Side-chain replacements in a minibinder against a bacterial FeoA-like protein

The starting design is a 71-residue minibinder that sets its helices and an extended segment against a bacterial ferrous iron transporter FeoA-like domain-containing protein. All structures and outcomes are computed: a prediction, not an assay, decides each comparison.

Target sequence: MWRRFDEGRAIPLSMVEPGREVTIVGIRAGKGLQQRLLSMGLIPGERAKVLNNWGRGPFLLQVKGTRVALGYGVAHKILVI

Starting design: PYILLYALLHYLGYIGPDFVYPDQSRPPEEPLPGDRARTLRRLRAAARRMFADDPELYREAMAEIDAVERQ

Here is the predicted structure of the unmutated complex.
């Protein structure tokens, strides 16, 4: 099922431009990666701001006042609105 | 925290696009790749490039690199 048919038009975090604030709606990952992302505060319903991604570089995010860095491939697996 | 260090390591290709480190309050457990002095110079040069338009991030990144250098 494609997420572009969801209400609110969820997209991968990797497509979000710097400066934008989004809400996490899901994680398209296996249990291990999903649990790691949840432990970092990347929880469905949580807000996140993309601080920078340097094109296709690392993603720098702000979540709950804490910054985290993610690889580009991981950002593709996180769905946001 | 060593958030910008992880970003720099990824930018330089030392860690891949699928990286995720749940505890970024500490530097990577593994030693810096290659020659330490050379790798530290590469990190500083990358910080100048990545953070050219953001002096606050640049200063933070340099402080993180300085902290790793002191280890």

In the binder's first helix, Ile3 rests on target strand residues Arg67 to Ala69, while Ala7 and His10 meet target Pro58. Binder Pro17 and Phe19 form backbone hydrogen bonds with target Gly71 to Gly73, and binder Val20 lies against the target helix bearing Leu37 and Met40. Binder Met50 and Phe51 cover target Trp54, binder Leu57 touches target Leu60, and binder Glu60 forms a salt bridge with target Arg67. Each variant is made from the best design so far, called the parent.

Benchmarked against the starting design, the D23E variant ranks far higher for predicted binding. Asp23, in a binder loop, has no steady target contact, whereas Glu23 lies against target Arg67, hydrogen bonds to its backbone and forms a salt bridge with it. Binder Pro22 also gains contact with target Met40. The extra methylene plausibly helps the carboxylate reach the arginine in this setting. This variant becomes the parent.

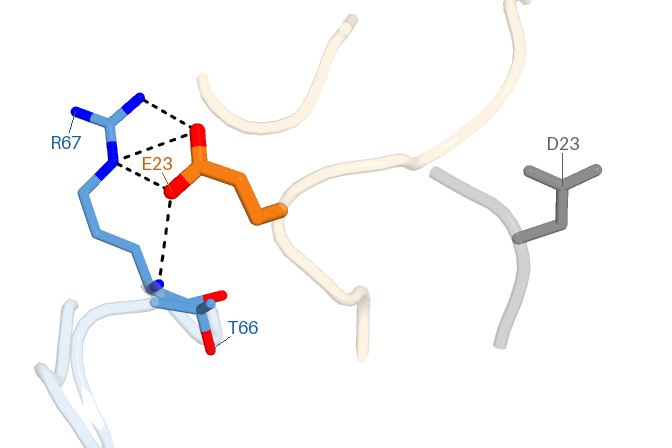
D23E beside target Thr66 and Arg67, with the old binder laid onto the new pose, the old side chain gray, the new one orange and target residues blue. Here and below, any dashes link polar atoms that lie close in one sampled model; the text goes by what most predictions agree on, which may be fewer bonds.

By the model's reckoning, the variant with I3V, V20A and E60R is a far weaker binder than the parent. Both shortened side chains lose hydrophobic packing, which survives only with target Ala69 for Val3 and target Met40 for Ala20. In the binder's third helix, Arg60 puts a positive charge near target Arg67 in place of a salt bridge. Any of these changes could contribute.

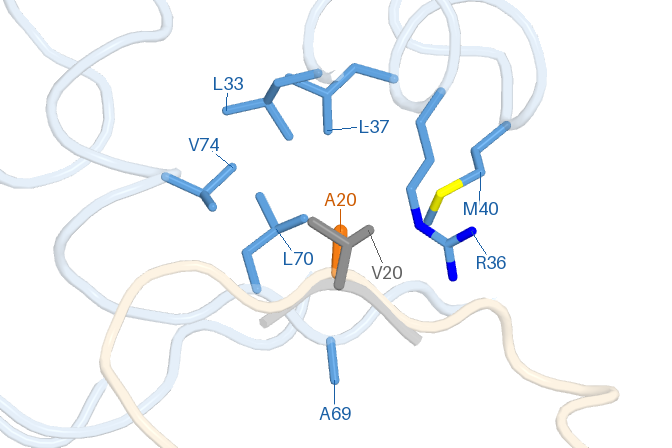
V20A with target Arg36, Leu37, Met40 and Val74.

F19Y, M50W and L57E together give what is likely a far poorer binder. In the parent, Phe19 fits against target Pro58 and Ala69 to Gly71, Met50 lies on target Trp54 and Pro58, and Leu57 only grazes the target. The variant cannot be placed reliably, so contacts do not reveal whether added bulk or new charge is responsible.

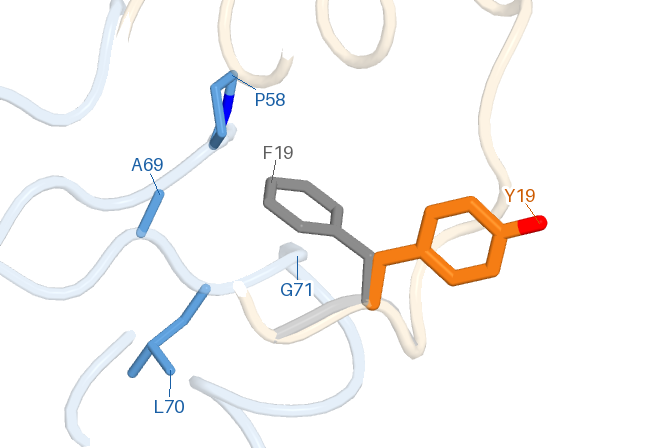
F19Y with target Pro58, Ala69, Leu70 and Gly71.

When P17I is introduced into the parent, predicted binding holds steady. This binder loop position keeps its hydrogen bonds with target Gly73 and Val74, and isoleucine adds packing against Gly73. Because those bonds run between backbones, they apparently do not require the proline ring. The parent keeps Pro17.

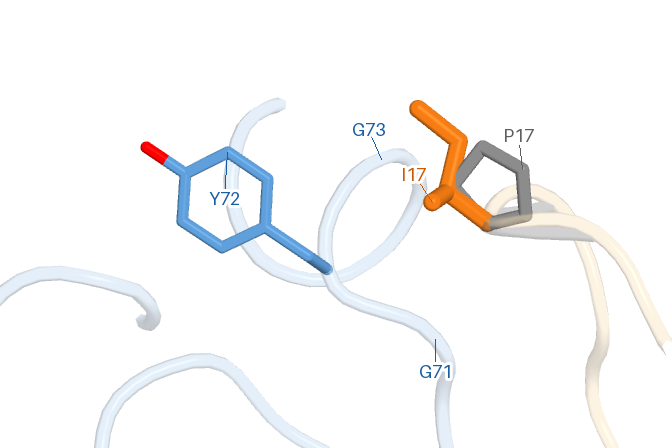
P17I with target Gly71, Tyr72 and Gly73.

V20I, in the binder's strand, is expected to leave affinity about the same. Isoleucine retains valine's contacts with target Leu37, Met40 and Val74, reaches target Arg36 and Leu70, and hydrogen bonds through its backbone to Arg36. However, binder Asp18 loses a salt bridge with target Lys77, which may offset the gain. The replacement is not carried forward.

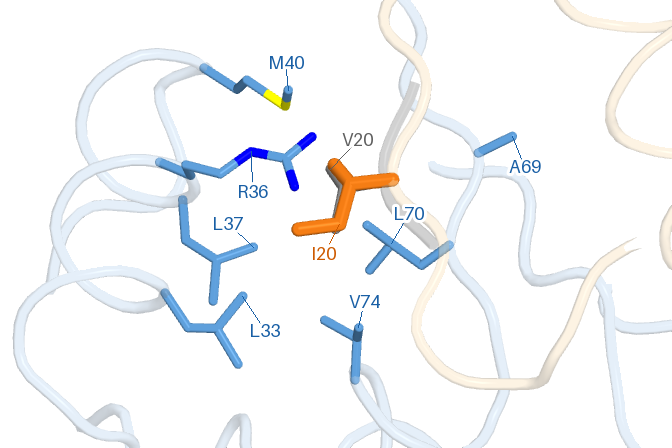
V20I with target Arg36, Leu37, Met40, Leu70 and Val74.

For the variant with I3E, P17F and F19W, the computed verdict is strongly detrimental. It puts a charge where binder Ile3 meets target Leu60 and Val68, and enlarges two binder loop residues that bond to the target backbone. Either kind of change could disturb the fit, but no dependable pose emerges to show how.

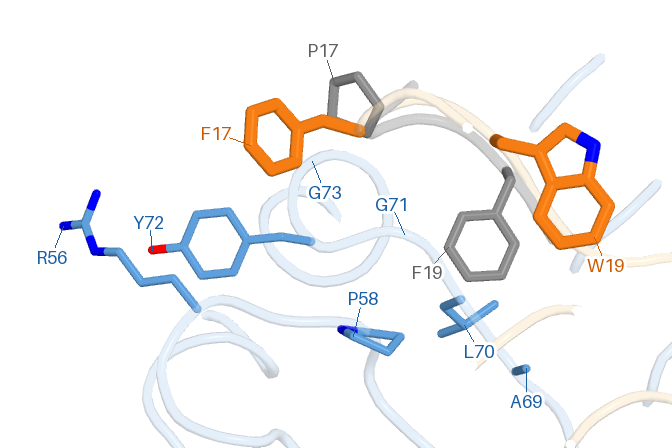
F19W and P17F with target Pro58 and Ala69 to Gly73.

Against the parent, the variant with F19T, Y21W and M50Q ranks lower for predicted binding. Binder Thr19 keeps the backbone bond to target Gly71 but loses all the packing of the phenyl ring. Binder Gln50 holds target Trp54 but releases Pro58. Binder Trp21 retains a backbone bond with target Ala69 and now leans on it, and binder Tyr11 gains target Trp54. The lost nonpolar contacts seem to outweigh these additions.

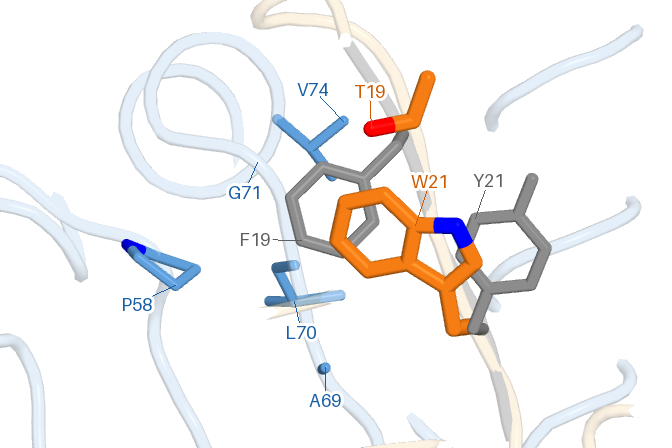
F19T and Y21W with target Pro58, Ala69 and Gly71.

The model rates the I3Y variant a weaker binder than the parent. Tyrosine still touches target Leu60, Arg67 and Ala69, but no longer Val68, and binder Glu23 loses its salt bridge to target Arg67. The broad ring probably suits this site less well than a compact, branched side chain does.

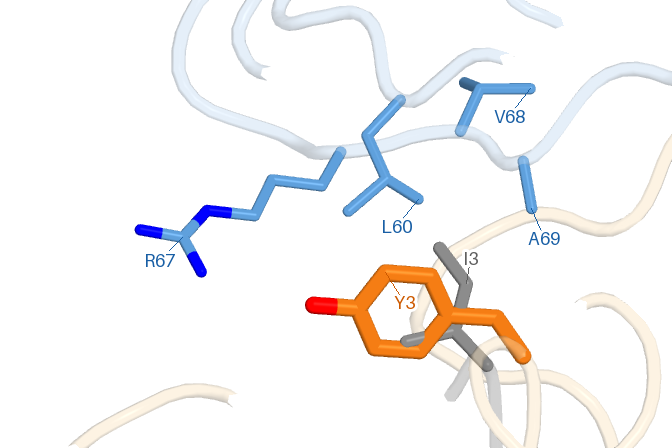
I3Y with target Leu60, Arg67, Val68 and Ala69.

E60R alone likely makes a far poorer binder than the parent. Attraction between binder Glu60 and target Arg67 gives way to neighbouring positive charges, and the salt bridge from binder Glu23 disappears too. Repulsion is the natural reading. This replacement could also account for much of the earlier loss with I3V and V20A, leaving their own cost uncertain.

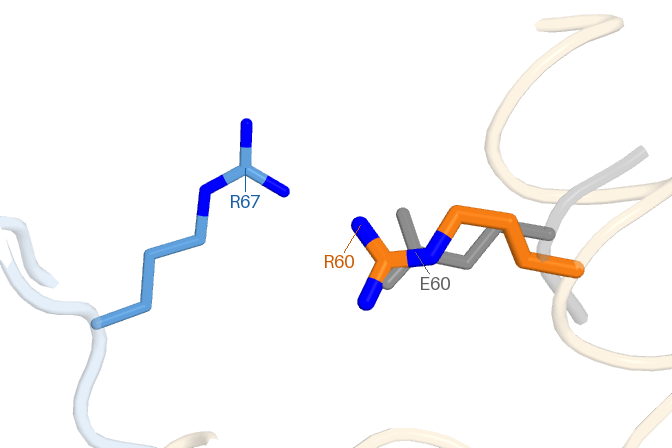
E60R with target Arg67.

When E23N enters the parent, modelled binding declines sharply. Neutral Asn23 only brushes target Thr66 and Arg67, without glutamate's salt bridge or hydrogen bonds. Farther away, binder Pro17 loses its backbone bond with target Val74, and binder Asp18 its pairing with target Lys77. A negative charge here appears to help anchor the segment.

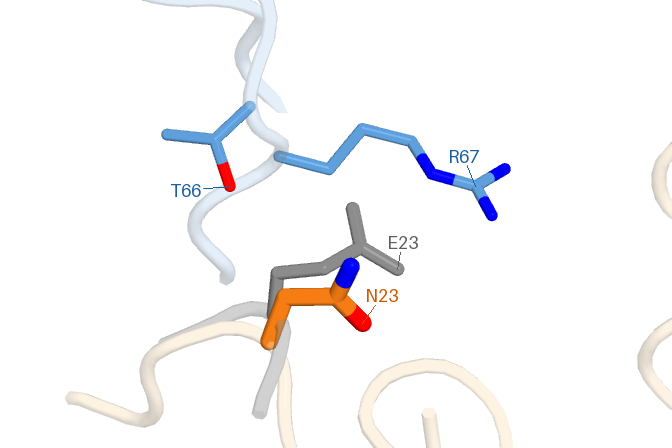
E23N with target Thr66 and Arg67.

H10F, V20I and E23D together are expected to leave affinity roughly intact. Binder Phe10 adds target Gly71 to histidine's contacts, and binder Ile20 again reaches target Arg36 and Leu70, while the links from binder Pro17 to target Val74 and binder Asp18 to target Lys77 are lost. Unlike in the starting design, binder Asp23 forms a salt bridge and backbone bond with target Arg67. The shorter acid can therefore serve in some settings, perhaps helped by the other replacements. The parent is unchanged.

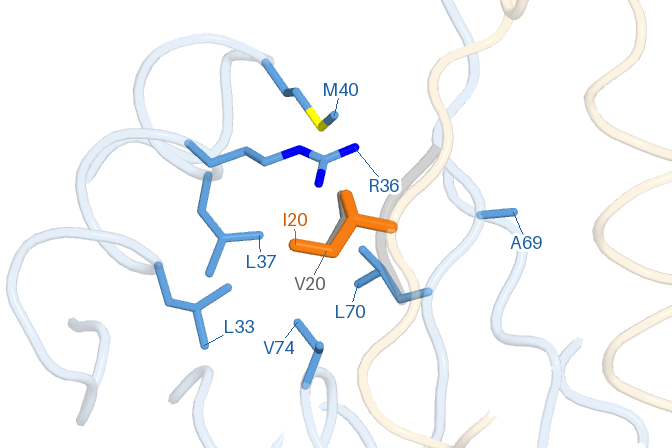
V20I among target Leu33, Arg36, Leu37, Met40 and Leu70.

The prediction for P17Y is detrimental. Tyrosine makes only glancing contact with target Gly71 to Val74, and proline's backbone hydrogen bonds are gone. Since isoleucine preserves them, the large aromatic ring may be what keeps the binder loop from settling.

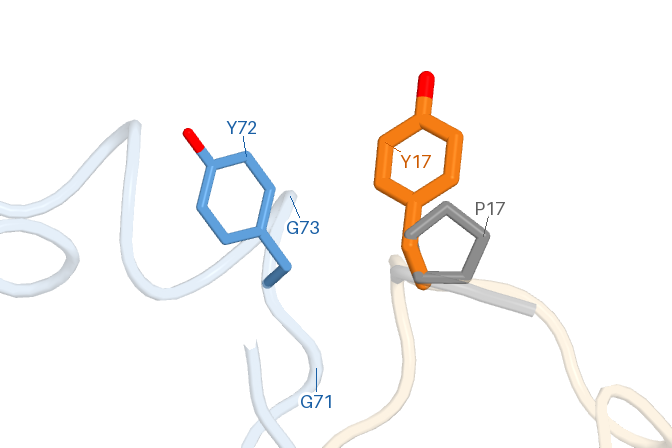
P17Y with target Gly71, Tyr72 and Gly73.

Compared with the parent, the E23R variant ranks far lower for predicted binding. Binder Arg23 leaves target Arg67 and merely skims target Ser39 and Met40, consistent with charge repulsion. Binder Tyr21 gains packing on target Ala69, but binder Phe19 and Pro22 lose target Pro58 and Met40, respectively.

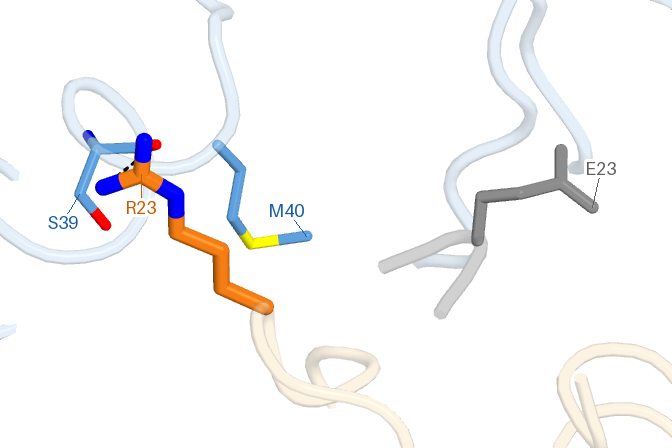
E23R with target Ser39 and Met40, the old binder laid onto the new pose.

As modelled, the I3K variant is a far weaker binder than the parent. Its placement is too uncertain for contacts to be read. Lysine would presumably bring a positive charge into the largely nonpolar site that binder Ile3 fills, directly beside target Arg67.

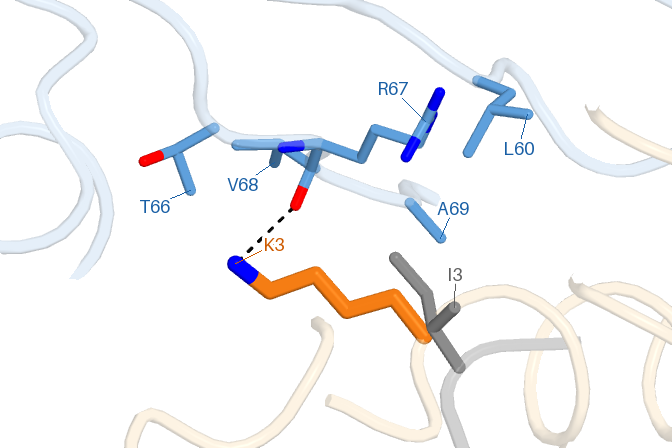
I3K with target Leu60 and Thr66 to Ala69.

I3Q, P17A and L57F together likely yield a poorer binder. Binder Gln3 hydrogen bonds to target Arg67 but gives up target Leu60 and Val68, and binder Glu23 loses its salt bridge. Binder Ala17 keeps the backbone bonds, binder Phe57 settles on target Trp54 and Leu60, and binder Asp54 gains a hydrogen bond to target Asn52. A cost at position 3 would agree with the other variants there, although it is not isolated here.

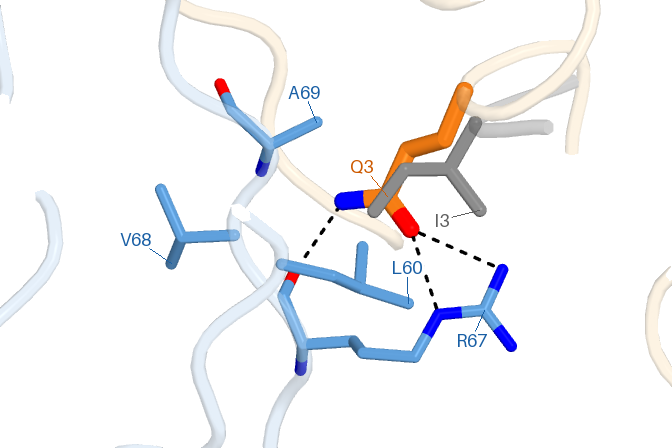
I3Q with target Leu60, Arg67, Val68 and Ala69.

When H10R, F19Q and V20I are introduced, predicted binding declines. Binder Arg10 keeps target Pro58 but loses Gly57, and binder Gln19 retains only the backbone bond to target Gly71. Wider packing by binder Ile20 and a new contact between binder Tyr11 and target Trp54 do not compensate. As with threonine at position 19, the missing ring is a plausible cause.

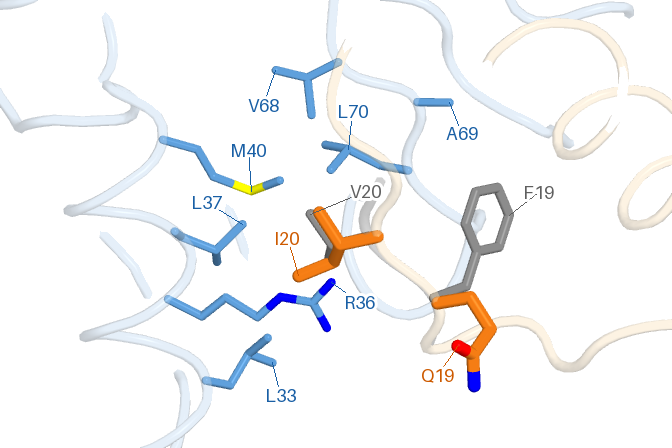
V20I and F19Q with target Leu37, Met40, Ala69 and Leu70.

H10Y, Y21F and F51M together are expected to raise affinity. Binder Tyr10 keeps histidine's contacts with target Gly57 and Pro58, adds Gly71, and hydrogen bonds to the backbone of target Arg56 and Tyr72. Binder Phe21 preserves the backbone bond to target Ala69, and binder Met51 the contact with target Trp54. Binder Leu57 now rests on that tryptophan too, while binder Asp18 loses target Lys77. Tyrosine offers both a ring and a hydroxyl to the target's loops, a plausible source of the gain, though none of the three replacements is tested alone. This variant becomes the parent.

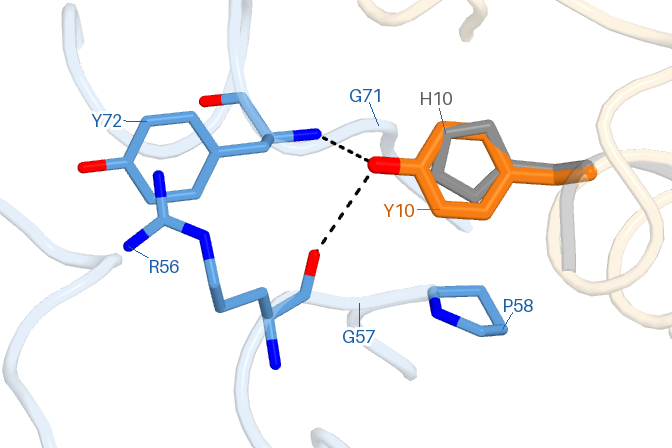
H10Y with target Arg56, Gly57, Pro58, Gly71 and Tyr72.

For the variant with A7Q, Y11W and F19I, the computed verdict against the new parent is strongly detrimental. Binder Ala7, Tyr11 and Phe19 all touch target Pro58, so enlarging the first two and removing the ring of the third may spoil a close fit. No reliable pose is available to confirm this, and the replacements are dropped.

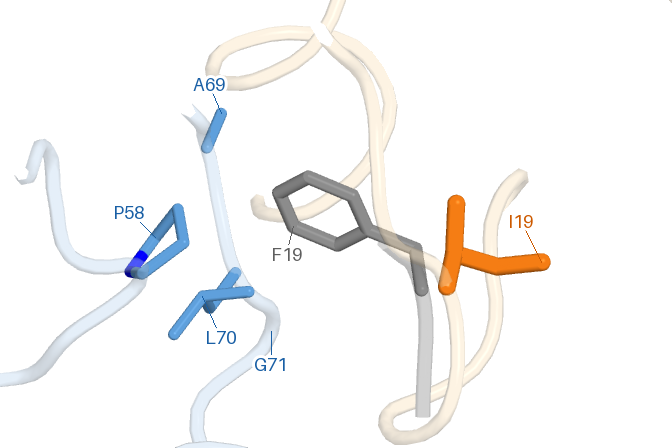
F19I with target Pro58, Ala69, Leu70 and Gly71.

The best design overall carries H10Y, Y21F, D23E and F51M, and ranks far above the starting design for predicted binding.

Final design: PYILLYALLYYLGYIGPDFVFPEQSRPPEEPLPGDRARTLRRLRAAARRMMADDPELYREAMAEIDAVERQ

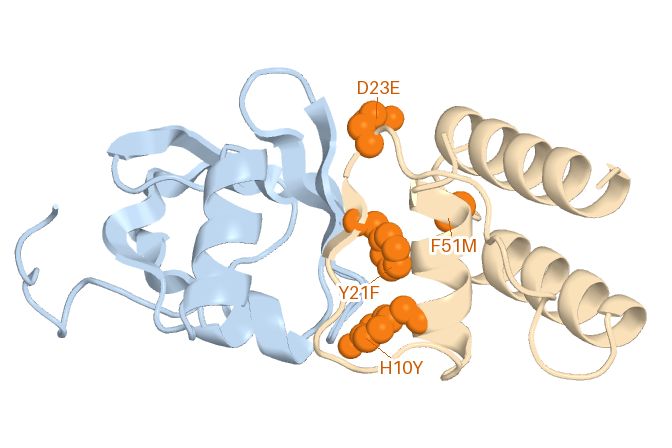
The final complex, with the target pale blue, the binder pale orange and side chains that differ from the start as orange spheres.

The predictions favor a binder that meets target Arg67 with acidic side chains at positions 23 and 60, with glutamate the more dependable choice at 23, and places a branched hydrophobic residue, Ile3, alongside. They also favor backbone hydrogen bonds from binder positions 17, 19, 21 and 23 to the target stretch from Arg67 to Val74. Within that binder segment, proline or isoleucine suits 17, phenylalanine suits 19, and valine or isoleucine suits 20. The best design surrounds target Pro58 with a small Ala7 and aromatic Tyr10, Tyr11 and Phe19, and covers target Trp54 with nonpolar Met50, Met51 and Leu57, although the evidence at these positions comes only from combined replacements. The predictions disfavor positive charge at binder positions 3, 23 and 60, a neutral amide at 23, tyrosine at 3 or 17 and, less certainly, any replacement of Phe19.